How can a protein grip a surface that combines an exposed strand edge, a hydrophobic patch and a row of glutamates? Each asks for different chemistry, and covering a carboxylate without giving it a partner is costly. That was the problem facing a nanobody aimed at a bacterial UPF0033 domain-containing protein. All structures and outcomes here were computed, not measured, and may be mistaken.

Target: MKMSKQEIKKLDLRGEICPYPMLKTNEELDSNKDLNILEVMTDHSPALSTIPPQALKRGFEVEINEINNSEWKITLTKEIEGEKK

Starting nanobody: QVQLQESGGGLVQAGGSLRLSCAASGRTDDIKSMGWFRQAPGKEREFVAAILLKYGVTKYVDSVKGRFTISRDNSKNTVYLEMNSLKPEDTAVYYCGAGNTNLIRPRGPYDVDYWGQGTQVTVSS

Structure prediction before any mutation:
Amino acid sequence: MKMSKQEIKKLDLRGEICPYPMLKTNEELDSNKDLNILEVMTDHSPALSTIPPQALKRGFEVEINEINNSEWKITLTKEIEGEKK
Amino acid sequence: QVQLQESGGGLVQAGGSLRLSCAASGRTDDIKSMGWFRQAPGKEREFVAAILLKYGVTKYVDSVKGRFTISRDNSKNTVYLEMNSLKPEDTAVYYCGAGNTNLIRPRGPYDVDYWGQGTQVTVSS
């Protein structure tokens, strides 16, 4: 039987510019210890360089998807202990 | 459809340096990530380093942080692994891997869709 308990949050940071996409993302990752998936929307391309290192350091896997030419979704998924290999 | 060719392996003394290269050819437009894995005799293949080609995000296994650097040259569809301060425990066959997603994991392997044939790195004490 699959466990379906997951916390998923969406954080729309379009319109934010450096340093706020990174700072607001870090705040969410740090303040919500039950968070399993954080989906971050941004239209500020430098966030694609600043958010991932901080998320990886916190144990989140990072996937980047281009929604359109100037908008991206950064999906941060907490790495589950059974996926170590 | 995609071919990965590693080069740059060899024999080196402890404390030495090597630079591995992995060139991708074929239908490379689908490749979003590339990286390096290694396998010592009698052990499972383990993740070493990865990079997202478009975005430049990198990840390393803890045992190589500060010693190894992954980089890319997108104009040549090539990634490099610069290995410094080599230790005997770095001895392994090093494999290049490539994936179709912009995904990097903090501890586990990323999704690898294509593998190279491997290049031997031997670090003597």

Numbering is sequential along each chain, not by an antibody scheme. Initially, the binder's CDR3 paired with the target strand at Val62 and Ile64 and extended toward Glu79, while CDR2 met Leu48, Pro52, Ile64, Glu66 and Trp72. Each trial modified the best design so far, which we will call the parent.

## Trial 1: N102L/R105F

Binder Asn102 shared a backbone hydrogen bond with target Ile64, and binder Arg105 formed a salt bridge with target Glu61. Replacing both greatly reduced predicted binding. No reliable pose emerged, perhaps because hydrophobic groups suited this polar edge poorly.

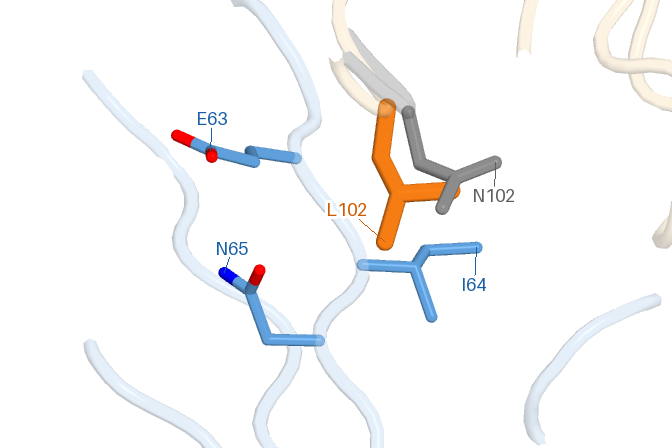
N102L is overlaid on the parent's pose near target Glu63, Ile64 and Asn65, with the old side chain gray, the new orange and the target blue. Each close-up shows one of several predicted models, with close polar atoms joined by dashes; the text goes by what most predictions agree on, which may be fewer bonds.

## Trial 2: S33T/N100L/L103R

Of these binder residues, only Leu103 had steady partners, target Glu61 and Glu63. Predicted binding was essentially unchanged, and the parent stayed. The arginine formed salt bridges with both glutamates, but the cost of shedding water, or the other replacements, may have offset them.

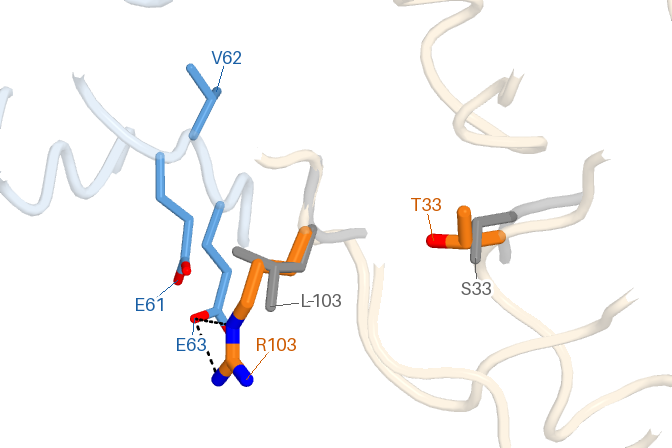
L103R and S33T are shown with target Glu61, Val62 and Glu63.

## Trial 3: L52V/V57S/I104V

Binder Leu52 grazed target Ile64, Val57 rested on target Pro52, and Ile104 met target Leu56 while bonding to the Val62 backbone. With all three shortened, predicted binding was sharply reduced. The nanobody could not be placed confidently, plausibly for lack of hydrophobic packing.

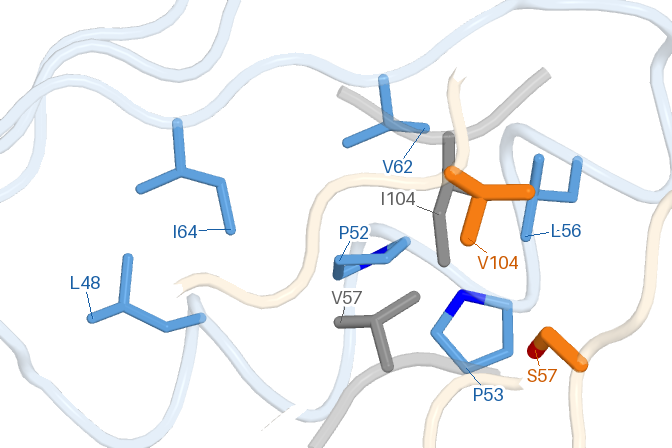
I104V and V57S appear with target Pro52, Leu56, Val62 and their neighbors.

## Trial 4: R107Y/Y110I

Binder Arg107 held target Glu79 through hydrogen bonds and a salt bridge, whereas binder Tyr110 had no steady partner. Predicted binding improved greatly, and this became the parent. Tyr107 lay against target Gly59, Glu79 and Glu81. Broad ring packing may have outweighed an exposed ion pair, although Y110I could also have contributed.

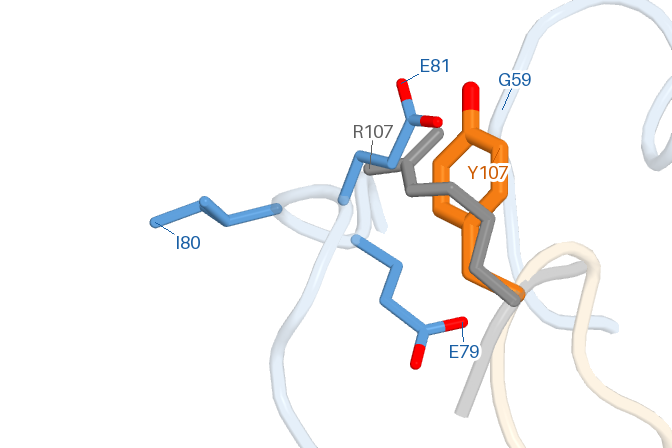
R107Y is shown with target Gly59, Glu79, Ile80 and Glu81.

## Trial 5: V57I/Y107W

Next, two binder residues grew: Val57, on target Pro52, and Tyr107, on the target loop around Glu79. The result was greatly reduced predicted binding. No convincing pose remained, suggesting that at least one position could not accommodate the larger shape.

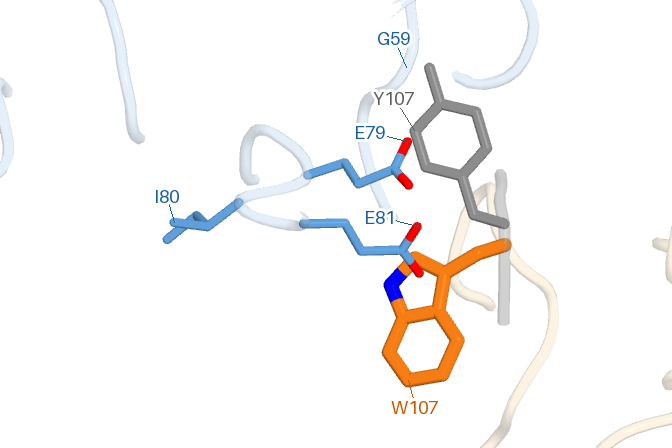
Y107W appears beside target Gly59, Glu79 and Glu81.

## Trial 6: L52G/T58S/N102Y

Binder Leu52 and Thr58 only brushed target Ile64 and Leu56, respectively, while binder Asn102 paired with the target strand. Predicted binding was strongly reduced, and the pose became uncertain. Glycine may have loosened CDR2, or tyrosine may have disturbed the pairing.

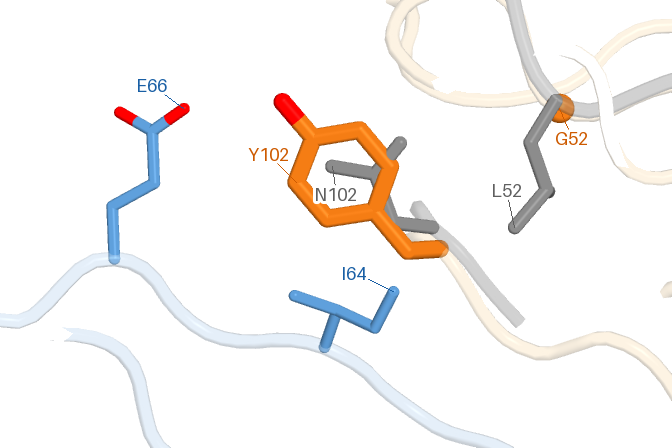
N102Y and L52G are shown with target Ile64 and Glu66.

## Trial 7: Y55F/Y107E/P109M

In the binder, Tyr55 covered target Leu48 and Ile64, Tyr107 lay against target Gly59, Glu79 and Glu81, and Pro109 had no steady contact. These replacements reduced predicted binding. Phe55 kept its packing, but Glu107 put negative charge near target Glu79, and binder Pro106 lost target Leu56 and Glu79. Repulsion was a likely contributor.

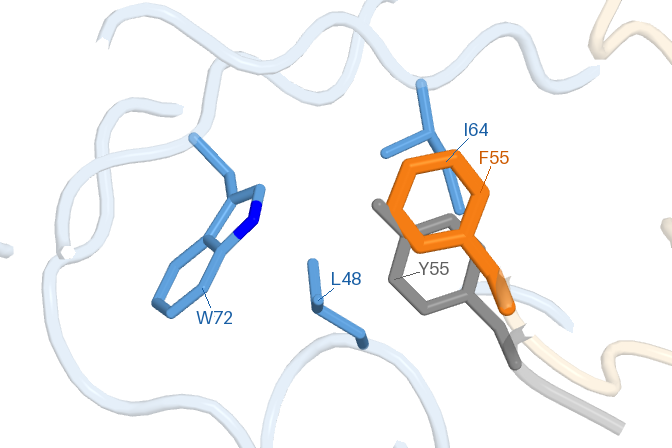
Y55F appears with target Leu48, Ile64 and Trp72.

## Trial 8: L52F/G108H

Binder Leu52 and Gly108 made only glancing contact with target Ile64 and Glu79, respectively. Enlarging both left predicted binding much reduced. His108 hydrogen-bonded to target Glu79 and touched Lys84, but the binder lost Asn102's backbone bond and Arg105's salt bridge. The new contacts apparently came at the expense of the grip on the strand.

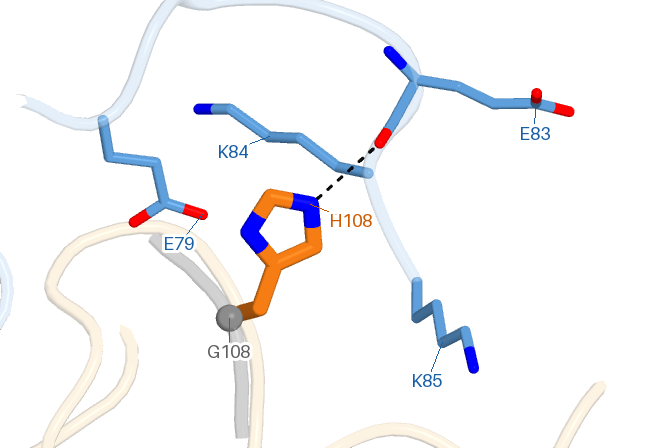
G108H is shown with target Glu79, Glu83, Lys84 and Lys85.

## Trial 9: L52Y/Y107L

Binder Leu52 sat at the fringe of target Ile64, and binder Tyr107 covered the acidic target loop. Again predicted binding was greatly reduced. Without a dependable pose, crowding in CDR2 could not be distinguished from lost ring packing in CDR3.

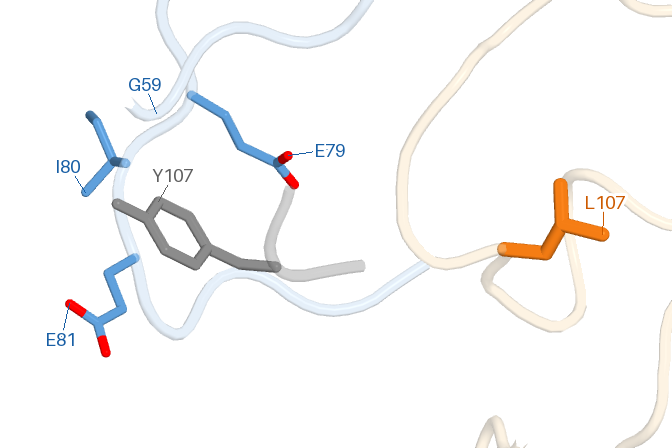
Y107L is overlaid on the parent's pose near target Gly59, Glu79 and Glu81.

## Trial 10: L103R/G108R

Binder Leu103 lay across target Glu61 and Glu63, and binder Gly108 just reached target Glu79. Two arginines improved predicted binding, and both were carried forward. Arg103 formed salt bridges with its two glutamates, while Arg108 added a salt bridge and a backbone hydrogen bond to Glu79. Complementary charge probably helped, though L103R had brought no net gain in different company in trial 2.

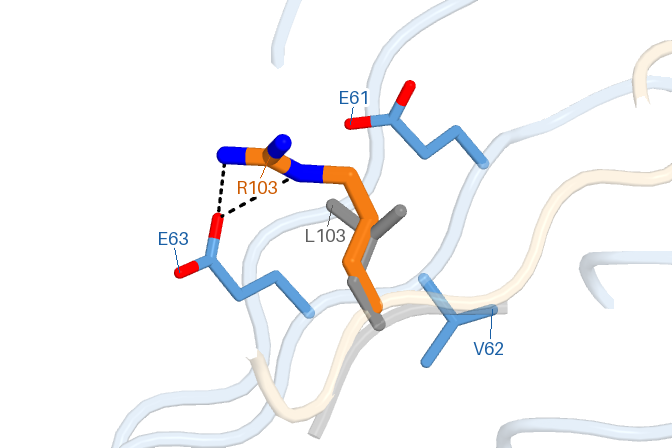
L103R appears with target Glu61, Val62 and Glu63.

## Trial 11: I31V/R105N/D113A

Binder Arg105 paired with target Glu61 and touched Glu79; binder Ile31 and Asp113 had no steady partners. Predicted binding was reduced. Asn105 traded the salt bridge for a hydrogen bond, and binder Tyr107 and Arg108 lost their backbone bonds to target Glu79. The contacts did not reveal which replacement was responsible.

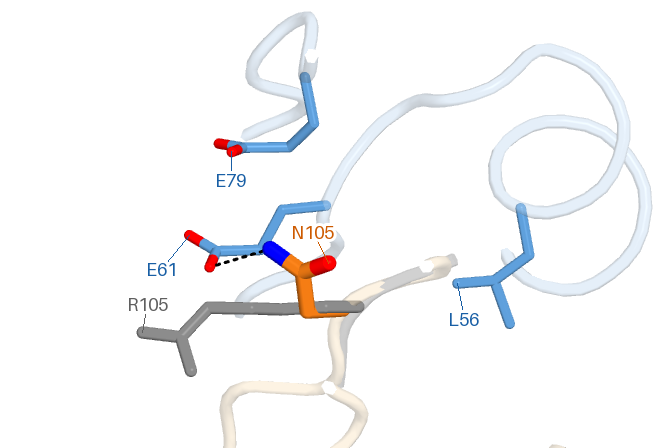
R105N is shown with target Leu56, Glu61 and Glu79.

## Trial 12: I104Y/Y107S

Binder Ile104 engaged target Leu56 and Val62, while binder Tyr107 leaned on target Gly59, Glu79 and Glu81. This pair of replacements reduced predicted binding severely, leaving no trustworthy pose. A ring may have been too bulky at the first site, or serine too small at the second.

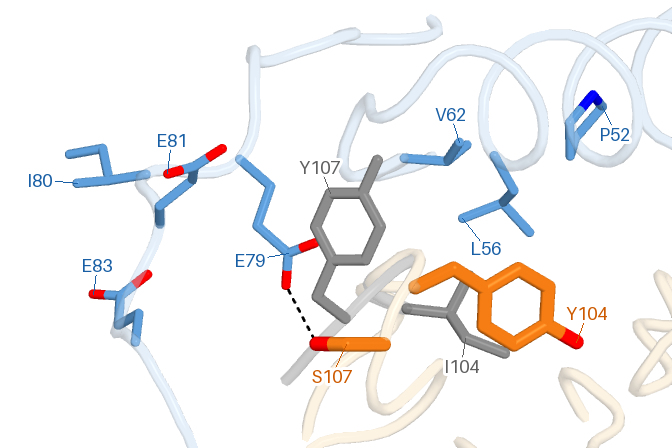
Y107S and I104Y appear with target residues including Leu56, Val62, Glu79 and Glu81.

## Trial 13: R105N/P109G/D111P

Binder Arg105 still paired with target Glu61, and neither Pro109 nor Asp111 steadily touched the target. Predicted binding improved, making this the parent. Asn105 hydrogen-bonded to Glu61 and binder Lys59 reached target Leu56, although the two backbone bonds to target Glu79 disappeared again. Because trial 11 shared R105N, the accompanying replacements likely made the difference, perhaps here by reshaping CDR3.

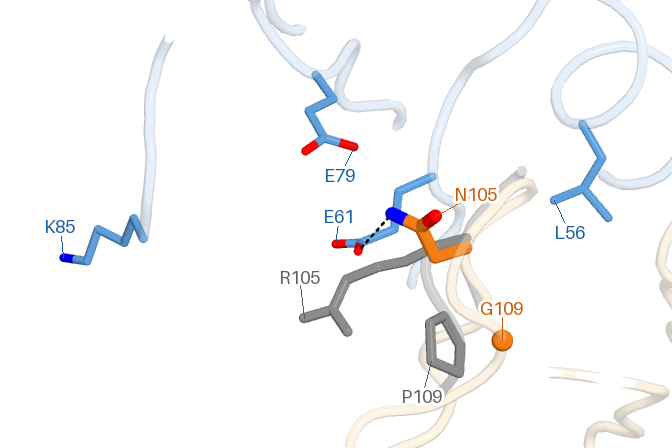
R105N and P109G are shown with target Leu56, Glu61, Glu79 and Lys85.

## Trial 14: Y55F/R108Y

Binder Tyr55 rested on target Leu48 and Ile64, and binder Arg108 paired with target Glu79. The replacements left predicted binding about unchanged and were not kept. Phe55 packed as before, Tyr108 hydrogen-bonded to target Glu61, and binder Tyr107 regained target Glu81, possibly compensating for the lost salt bridge.

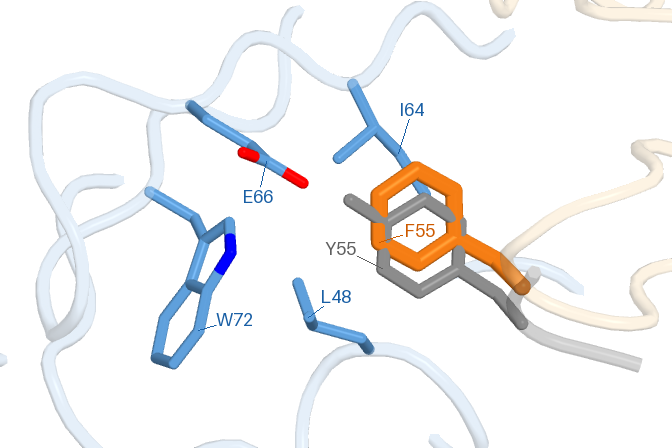
Y55F appears with target Leu48, Ile64, Glu66 and Trp72.

## Trial 15: I104K/N105S

Binder Ile104 sat against target Leu56, and binder Asn105 bonded to target Glu61. Predicted binding was heavily reduced, with no clear pose. Placing a charge on the hydrophobic patch was a plausible cause, though the serine was not tested alone.

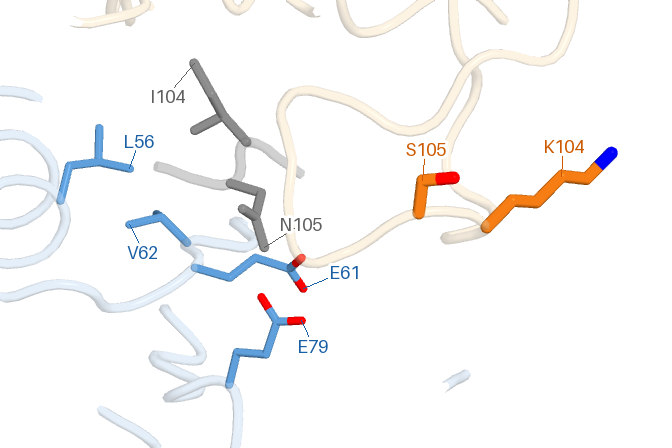
N105S and I104K are overlaid on the parent's pose near target Leu56, Glu61, Val62 and Glu79.

## Trial 16: R103Y/Y107N/R108Y

The two binder arginines paired with target Glu61, Glu63 and Glu79, and binder Tyr107 touched target Gly59. Replacing all three greatly reduced predicted binding. Tyr103 hydrogen-bonded to Glu61, but Asn107 had no steady partner and Tyr108 scarcely reached Glu79. Losing salt bridges and ring packing together was probably too costly.

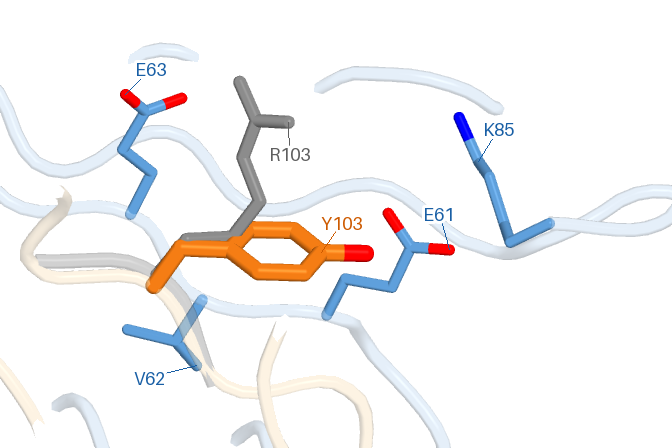
R103Y is shown with target Glu61, Val62, Glu63 and Lys85.

## What the predictions favored

The best design came from trial 13. It carried L103R/R105N/R107Y/G108R/P109G/Y110I/D111P, and its predicted binding was greatly improved over the start, with a confidently modelled interface.

Final nanobody: QVQLQESGGGLVQAGGSLRLSCAASGRTDDIKSMGWFRQAPGKEREFVAAILLKYGVTKYVDSVKGRFTISRDNSKNTVYLEMNSLKPEDTAVYYCGAGNTNRINPYRGIPVDYWGQGTQVTVSS

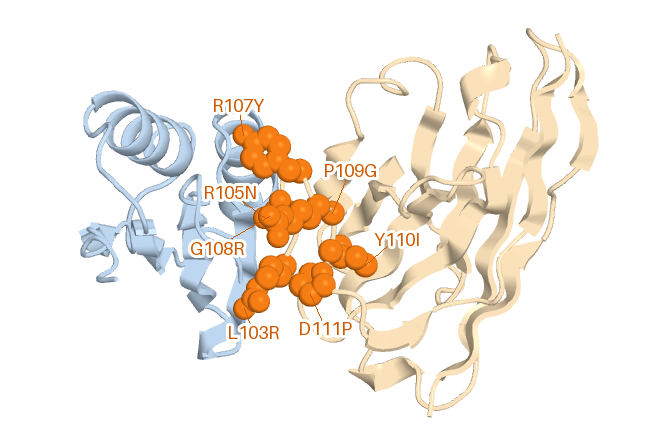
The final complex shows the target in pale blue and the binder in pale orange, with side chains that differ from the start as orange spheres.

Replacements always came in groups, so lessons about single positions remain inferences. The predictions favored keeping binder Asn102 and Ile104 paired with the target strand, with the isoleucine against target Leu56. In CDR2, they favored an aromatic ring at 55 over target Leu48 and Ile64, and a compact valine at 57 on target Pro52. Binder Lys54 paired with target Glu66 but was never varied.

Around this core, the favored binder offered arginines at 103 and 108 to the target's glutamates, a hydrogen-bond donor at 105 and tyrosine at 107. Position 108 also tolerated tyrosine, and positions 109 to 111 seemed to matter without steady contact. The changes to avoid, judging by the combinations with reduced predicted binding, were replacing binder Leu52, Val57, Asn102 or Ile104, giving up Tyr107, and putting negative charge beside target Glu79.